Side-chain changes in a minibinder against a Kineococcus ANTAR domain-containing protein

An arginine stood out at one end of the binding site on the target, an ANTAR domain-containing protein from Kineococcus, just beyond a helical strip of valines and leucines bordered by polar residues. All structures and binding outcomes described here were computed, and none was measured in an experiment.

Target sequence: MLNGSRRLDGAHEDGVHVDGVHVDGVHQDVDVEALQAEVEQLRTALTRRPVIDMAKGAIMALLRCDEDTAFRQLSEVSQRHNVKLYDLASALLGDLRSAEPGTGPVDRLVQRNWTRR

Starting binder sequence: SEARRVYEEALRVLRRGKGYVREVPDPVDKDVLSRLVNALRHLARDFRARPTRHVERIILSVMEVMEYLFKKYNFPEGVEGAEANLTEEELLAD

A model of the two together, with the target as the first chain:
Amino acid sequence: MLNGSRRLDGAHEDGVHVDGVHVDGVHQDVDVEALQAEVEQLRTALTRRPVIDMAKGAIMALLRCDEDTAFRQLSEVSQRHNVKLYDLASALLGDLRSAEPGTGPVDRLVQRNWTRR
Amino acid sequence: SEARRVYEEALRVLRRGKGYVREVPDPVDKDVLSRLVNALRHLARDFRARPTRHVERIILSVMEVMEYLFKKYNFPEGVEGAEANLTEEELLAD
Repeated sequence: MLNGSRRLDGAHEDGVHVDGVHVDGVHQDVDVEALQAEVEQLRTALTRRPVIDMAKGAIMALLRCDEDTAFRQLSEVSQRHNVKLYDLASALLGDLRSAEPGTGPVDRLVQRNWTRR
Repeated sequence: SEARRVYEEALRVLRRGKGYVREVPDPVDKDVLSRLVNALRHLARDFRARPTRHVERIILSVMEVMEYLFKKYNFPEGVEGAEANLTEEELLAD
């Protein structure tokens, strides 16, 4: 027999609380890890779309084209060189903000296609 | 207590999010804020029952993203209308 002298009380199992254990029986515990993952996904969505939109605006100004053309510019370079759209947009905006040209391969794509520096 | 302060701030931010989510003009930002409001509601409810540091950090992270959106759209800190009068239980309810 286990040292169960404290766990008895009508609940023949383990040191589990008998009353109030199931507050409403239909309540599901909050999956904190799933919520944390969702919050990070939402943060990413919030930050990535504006970056792509700003890059489209920059291309519209650089090439004097409409928004659809600017998006095709980004998406075609992205597909041709197997570079994520967000990374390309980020690199374009980084180039426009920087006095010094970047030296990575994505930076060179931006320079070759749009900023020519 | 620190836990009580975080919980009270979470309720304040939750009320603000519920009050302004329909006023977000961009449909992507509106969906994000709507989902953050729902997440904060669940987290605040759990934190009230079990105030752990892990949940506290997640609450703070959610509120940070919501505050970014509040600043982006210049929403007031105060809430008017029906949401101003919601009780704690009404805020946490589905």

The 94-residue binder lay against this strip with its second and third helices. Each variant was made from, and compared with, the best design available at that point, termed the parent.

Changing binder Asp26 to Phe together with Glu64 to Ile was predicted to be a setback. In the parent, Asp26, in a loop, formed a salt bridge with target Arg49, and Glu64, on helix 3, formed one with target Arg43. The variant could not be placed confidently on the target. Hydrophobic side chains cannot replace these charge pairs, which may explain the loss, although the two changes were not separated.

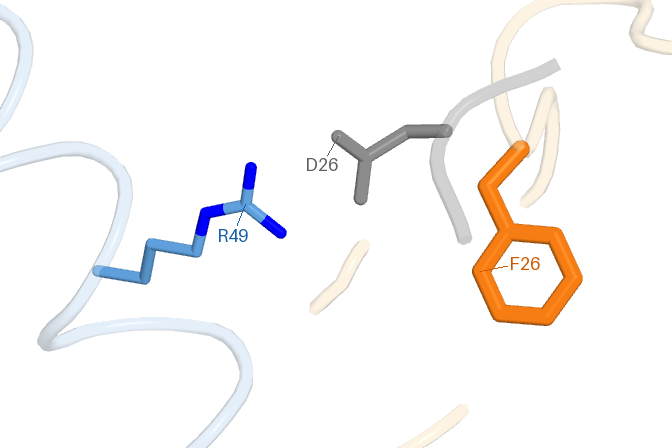
Binder Asp26 to Phe is shown on the parent's pose near target Arg49, with the old side chain in gray, the new one in orange and the target in blue. Dashes in these pictures mark polar contacts in a single prediction; some don't hold up in repeat predictions, and the text doesn't count them.

It seemed from the modelling that Asp46 to Phe with Ile58 to Tyr, when placed in the parent, was unfavorable to binding. Binder Asp46, on helix 2, had rested against target Val30, and Ile58, on helix 3, against target Gln36. No reliable complex emerged, so crowding by one or both aromatic rings remained only a possibility.

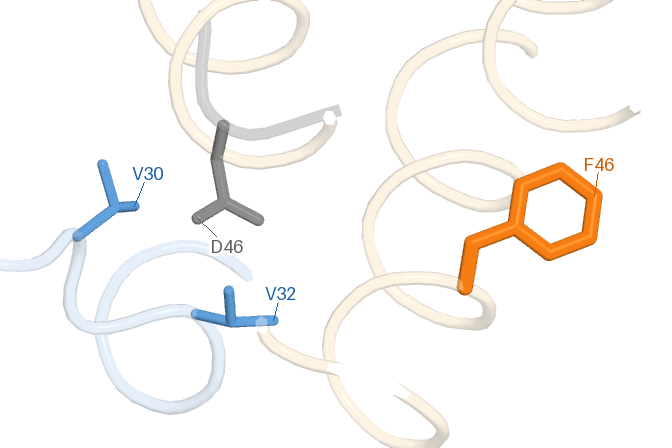
Binder Asp46 to Phe is overlaid on the parent's pose beside target Val30 and Val32.

With Val55 changed to Trp, the binder was predicted to underperform the parent. This helix 3 valine had met target Val32 in a contact between small hydrophobic side chains. The much larger indole may not have fitted there, though the variant's binding geometry was too uncertain to confirm this.

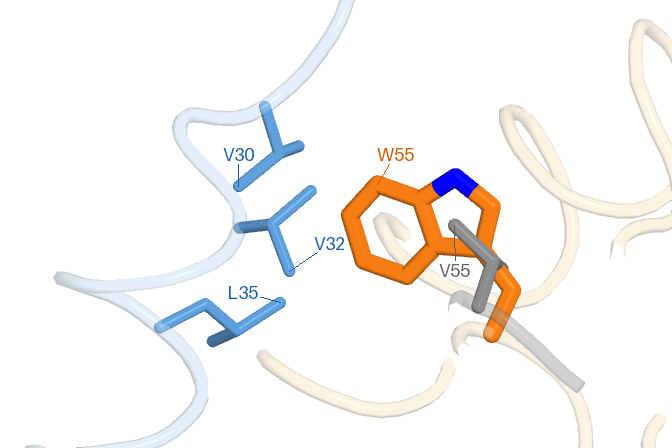
Binder Val55 to Trp is shown with target Val30, Val32 and Leu35.

Leu36 to Val, applied to helix 2 of this binder, yielded looser computed binding. The leucine had packed against target Leu42 in the hydrophobic strip. The variant had no dependable pose, but since valine is also hydrophobic, its shorter reach or lower helix propensity was a plausible cause.

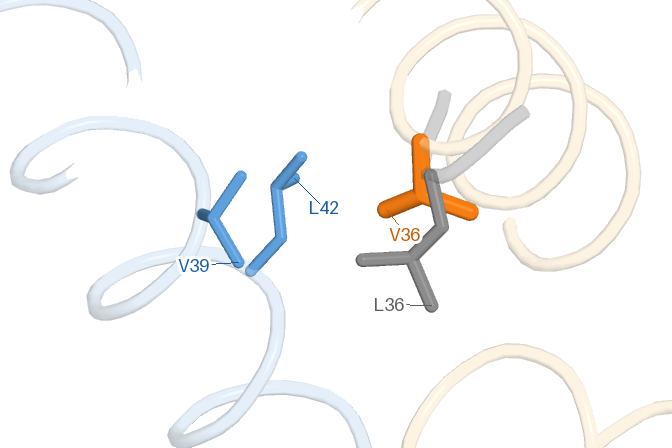
Binder Leu36 to Val is shown with target Val39 and Leu42.

Given the change of binder Val28 to Gln, the variant was expected to fall short of the parent. Val28, near the start of helix 2, had lain against target Arg49, whose long aliphatic stem can serve as a packing surface. A polar amide may have suited that setting less well, but no trustworthy placement was obtained.

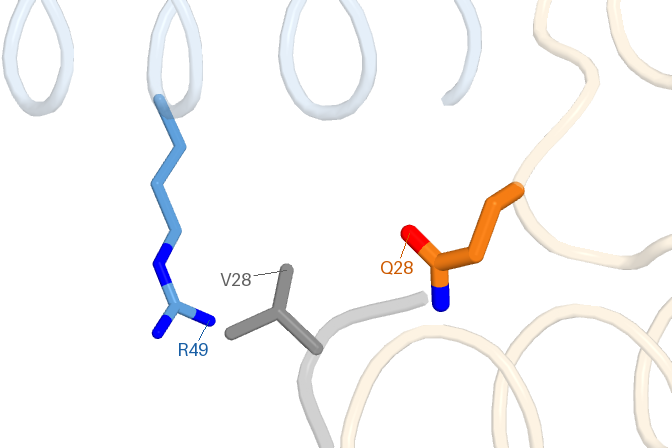
Binder Val28 to Gln is overlaid on the parent's pose beside target Arg49.

The model suggested that changing binder Val28 to Leu enhanced recognition of the target. Where valine had touched only target Arg49, leucine kept that contact and also reached target Phe71 and Leu85. Its extra length apparently let it bury hydrophobic surface beyond the arginine. This variant became the parent.

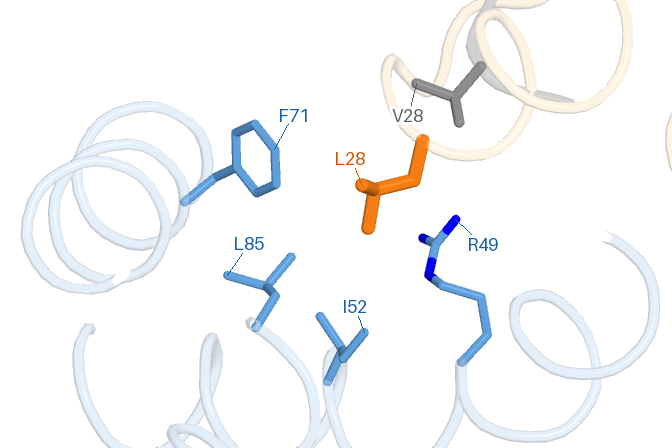
Binder Val28 to Leu is shown with target Arg49, Ile52, Phe71 and Leu85.

Changing binder Asn38 to Lys along with Gly81 to Glu was, by prediction, likely a major setback. Neither Asn38, on helix 2, nor Gly81, in a loop, had made a steady contact with the target, and the variant could not be positioned reliably. The contacts did not explain this result.

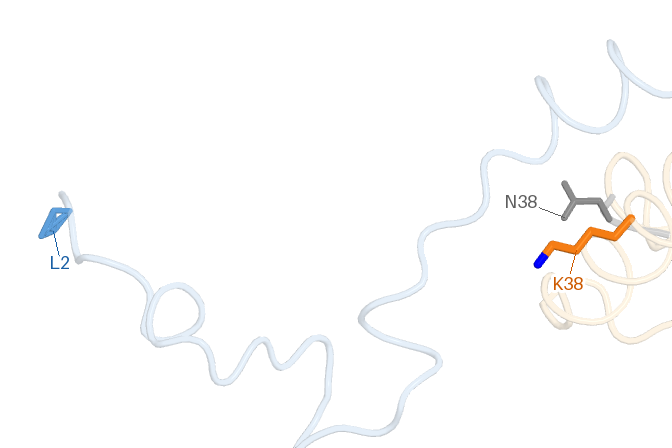
Binder Asn38 to Lys is shown with target Leu2.

Leu28 to Met, when placed in the parent, seemed strongly unfavorable to predicted binding. Leucine had packed against target Arg49, Phe71 and Leu85, whereas the methionine variant gave no well-defined complex. Because methionine is similarly sized but unbranched and flexible, the result suggested that shape mattered here as well as hydrophobicity.

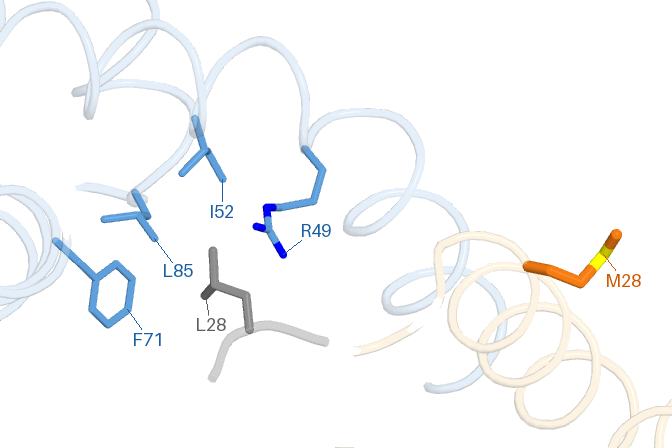
Binder Leu28 to Met is overlaid on the parent's pose among target Arg49, Ile52, Phe71 and Leu85.

As long as Val32 to Ile and Asp46 to Lys were both included, the binder was predicted to outbind the parent by a wide margin. On helix 2, binder Val32 had touched target Leu42 and Leu46, and isoleucine added target Ala45. Binder Asp46 had simply rested on target Val30, whereas lysine hydrogen-bonded to the backbone of that residue and lay along target Val32 and Leu35. Fuller packing and a positive charge near an acidic loop of the target could each have helped, but their shares were not resolved. Both changes were carried forward.

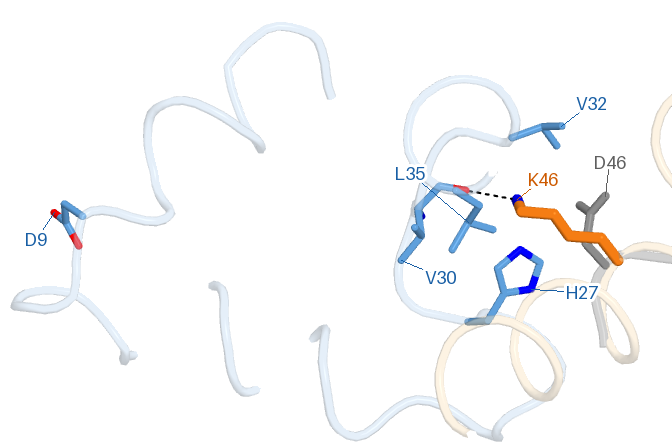
Binder Asp46 to Lys is shown with target Asp9, His27, Val30, Val32 and Leu35.

Ile32 to Asn and Tyr68 to Phe, applied to this binder, yielded much looser modelled binding. Ile32 had covered target Leu42, Ala45 and Leu46, and Tyr68, on helix 3, had also met target Leu46. No credible pose was found. Placing a polar amide against the hydrophobic strip seemed a likelier cause than removing a ring hydroxyl, but neither change was tested alone.

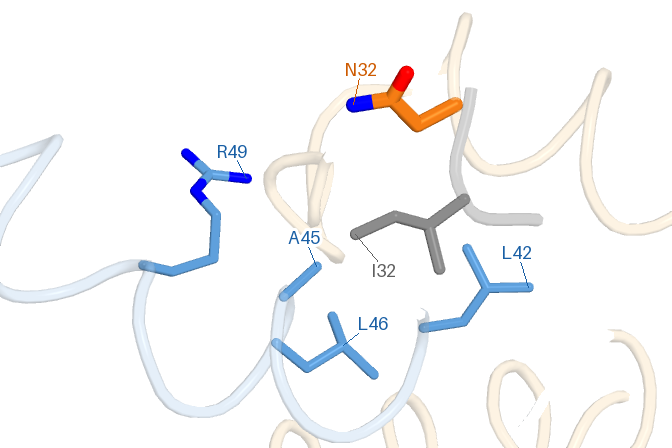
Binder Ile32 to Asn is overlaid on the parent's pose beside target Leu42, Ala45, Leu46 and Arg49.

Given binder Leu28 to Gly, the variant was expected to fall far short of the parent. In this parent, leucine contacted target Ile52 as well as Arg49, Phe71 and Leu85, while glycine only grazed Arg49. Binder Pro27, Ile32 and His42 also lost their respective contacts with target Phe71, Ala45 and Leu35. New packing of binder Leu36 on target Val39 and a hydrogen bond from binder Ser61 to target Glu40 evidently did not compensate, suggesting that the leucine anchored this end of the interface.

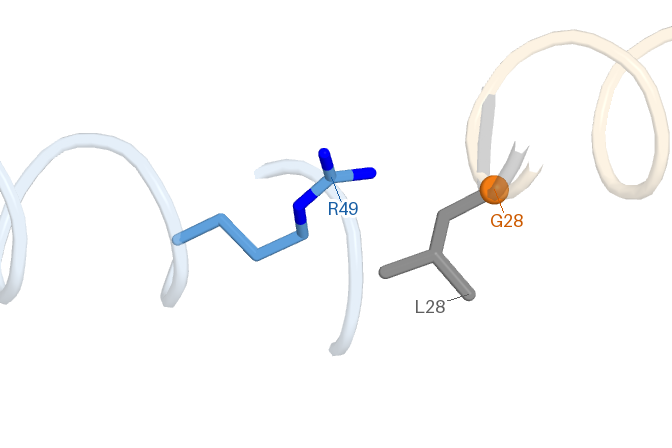
Binder Leu28 to Gly is shown near target Arg49, with the parent overlaid on the variant's pose.

The model suggested that changing binder Val65 to Leu improved recognition of the target. From helix 3, valine had scarcely reached target Arg43 and Leu46, whereas leucine packed against both. The binder shifted, and a backbone hydrogen bond between its Ser61 and target Arg43 was lost, but filling the gap presumably outweighed that cost. This variant became the parent.

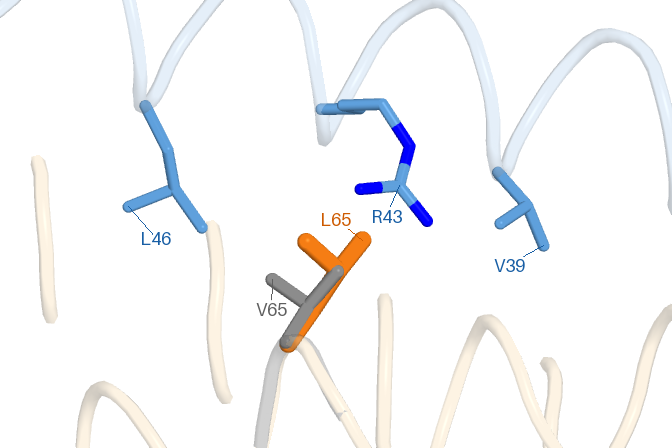
Binder Val65 to Leu is shown with target Val39, Arg43 and Leu46, with the parent overlaid on the variant's pose.

Changing binder Asn38 to Asp together with Val62 to Ala was likely neutral for predicted binding. Asn38 had only brushed target Val16, and aspartate made no persistent contact. On helix 3, alanine retained the contact that Val62 had made with target Val39, which may be why the smaller side chain was tolerated. Neither change was kept.

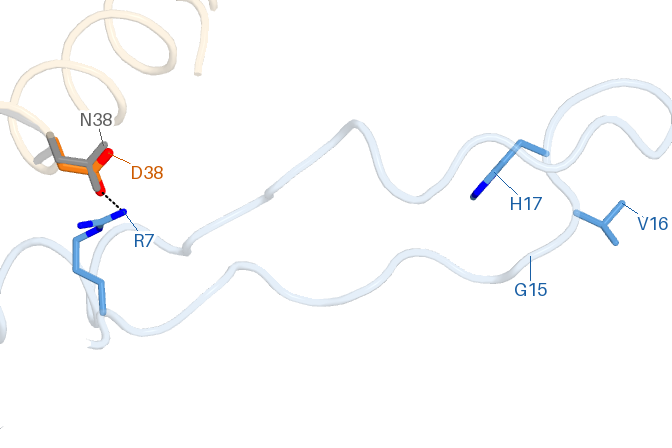
Binder Asn38 to Asp is shown with target Arg7, Gly15, Val16 and His17.

It seemed that Leu28 to Glu with His54 to Arg, when placed in the parent, was highly unfavorable to computed binding. Glutamate packed against target Arg49 and formed a salt bridge with it, but gave up target Ile52, Phe71 and Leu85. On helix 3, arginine turned the marginal contacts of His54 into packing on target Val32, a salt bridge with Glu33 and a hydrogen bond to Gln36. Binder Asp26 lost its salt bridge with target Lys56, along with its proximity to the like-charged Asp53 and Glu67. The added polar contacts apparently could not repay the lost hydrophobic packing, and the separate effect of Arg54 remained unknown.

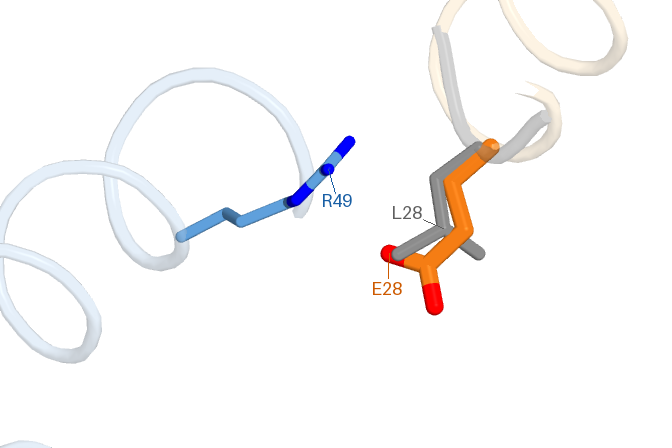
Binder Leu28 to Glu is shown near target Arg49, with the parent overlaid on the variant's pose.

With Leu43 to Phe and Val55 to Ile included, the binder was predicted to underperform the parent. Phenylalanine, on helix 2, kept the leucine's contact with target Leu35 and added target Val32, which binder position 55 continued to touch. However, the pose moved, and binder Lys46 lost its salt bridge with target Asp29, its hydrogen bond to the Val30 backbone and its packing on Leu35. The combined bulk may have displaced the lysine.

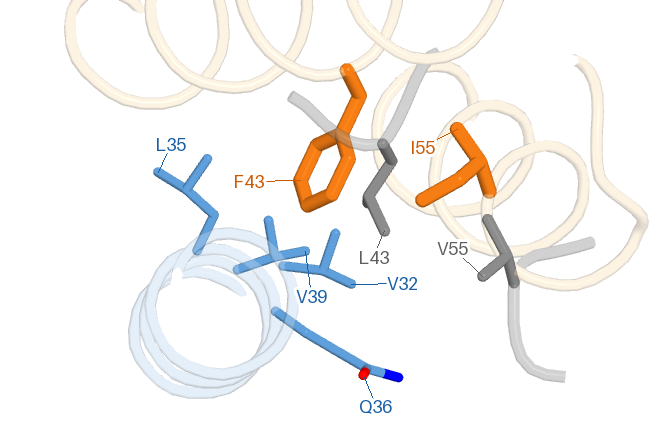
Binder Leu43 to Phe and Val55 to Ile are shown with target Val32, Leu35, Gln36 and Val39.

Asn38 to Val and His42 to Phe, applied to helix 2 of this binder, yielded looser predicted binding. Position 38 exchanged a glancing contact with target Val16 for one with Val18, and phenylalanine lay against target Val30 and Leu35 as histidine had. The binder shifted, and its Asp26 no longer sat close to target Asp53 and Glu67. These differences offered no clear reason for the decline.

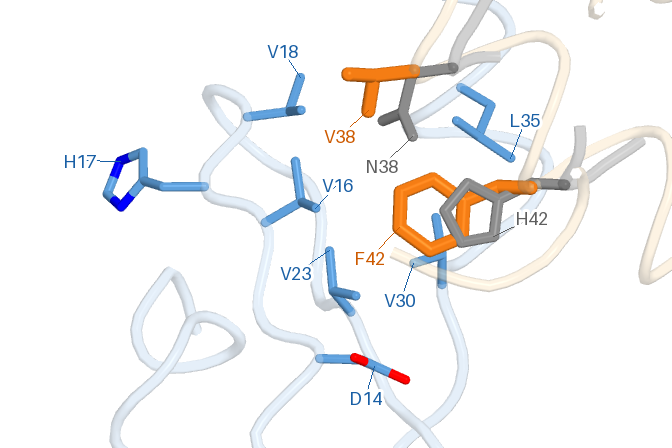
Binder His42 to Phe and Asn38 to Val are shown with target residues including Val16, Val18, Val30 and Leu35.

Given binder Asp26 to Tyr, the variant was expected to bind far less well than the parent. Aspartate had formed salt bridges with target Arg49 and Lys56, despite lying near the acidic Asp53 and Glu67, whereas tyrosine offered only a hydrogen bond to Arg49. The pose changed, with binder Pro27 losing target Phe71 and binder Leu28 losing target Ile52 and Phe71. The charge pairs therefore probably helped to seat the neighboring hydrophobic residues.

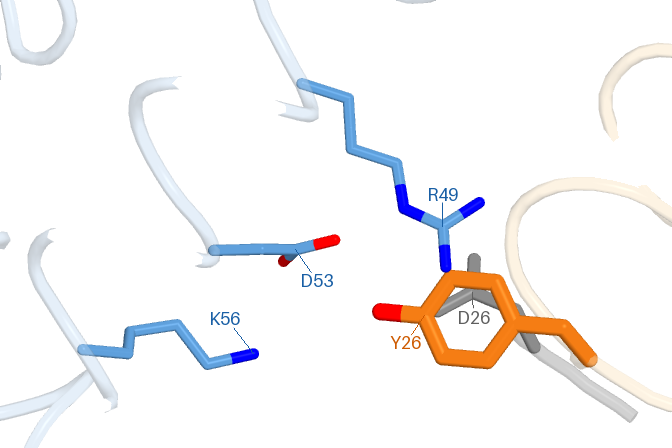
Binder Asp26 to Tyr is shown with target Arg49, Asp53 and Lys56.

The best design overall combined Val28 to Leu, Val32 to Ile, Asp46 to Lys and Val65 to Leu. It was predicted to bind far better than the starting design, and its interface was modelled with confidence.

Final binder sequence: SEARRVYEEALRVLRRGKGYVREVPDPLDKDILSRLVNALRHLARKFRARPTRHVERIILSVMELMEYLFKKYNFPEGVEGAEANLTEEELLAD

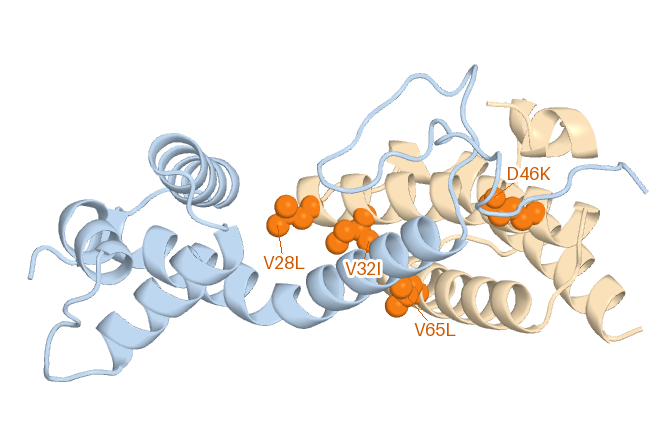
The final complex is shown with the target in pale blue, the binder in pale orange and the side chains that differ from the start as orange spheres.

Taken together, the predictions favored branched hydrophobic side chains long enough to reach the target's nonpolar surfaces. Single changes supported binder Leu28 against target Arg49, Ile52, Phe71 and Leu85, binder Leu36 against target Leu42, and binder Leu65 against target Arg43 and Leu46. Binder Ile32, favored as part of a pair, covered target Leu42, Ala45 and Leu46. Complementary charges flanked this core, with binder Asp26 facing target Arg49 and Lys56 at one end and binder Lys46, the other member of that pair, engaging target Asp29 and the Val30 backbone at the other. Between them, binder Arg35 and Glu64 formed salt bridges with target Glu38 and Arg43, respectively.

The predictions argued against smaller, polar or unbranched replacements for binder Leu28, against shortening Leu36, and against aromatic rings at binder positions 26 and 55. Paired changes also cautioned, less directly, against a polar residue at binder position 32 and added bulk around positions 43, 46 and 58. The preferred binder thus presented a closely fitted aliphatic face, with charged partners at its edges that did not come at the expense of that packing.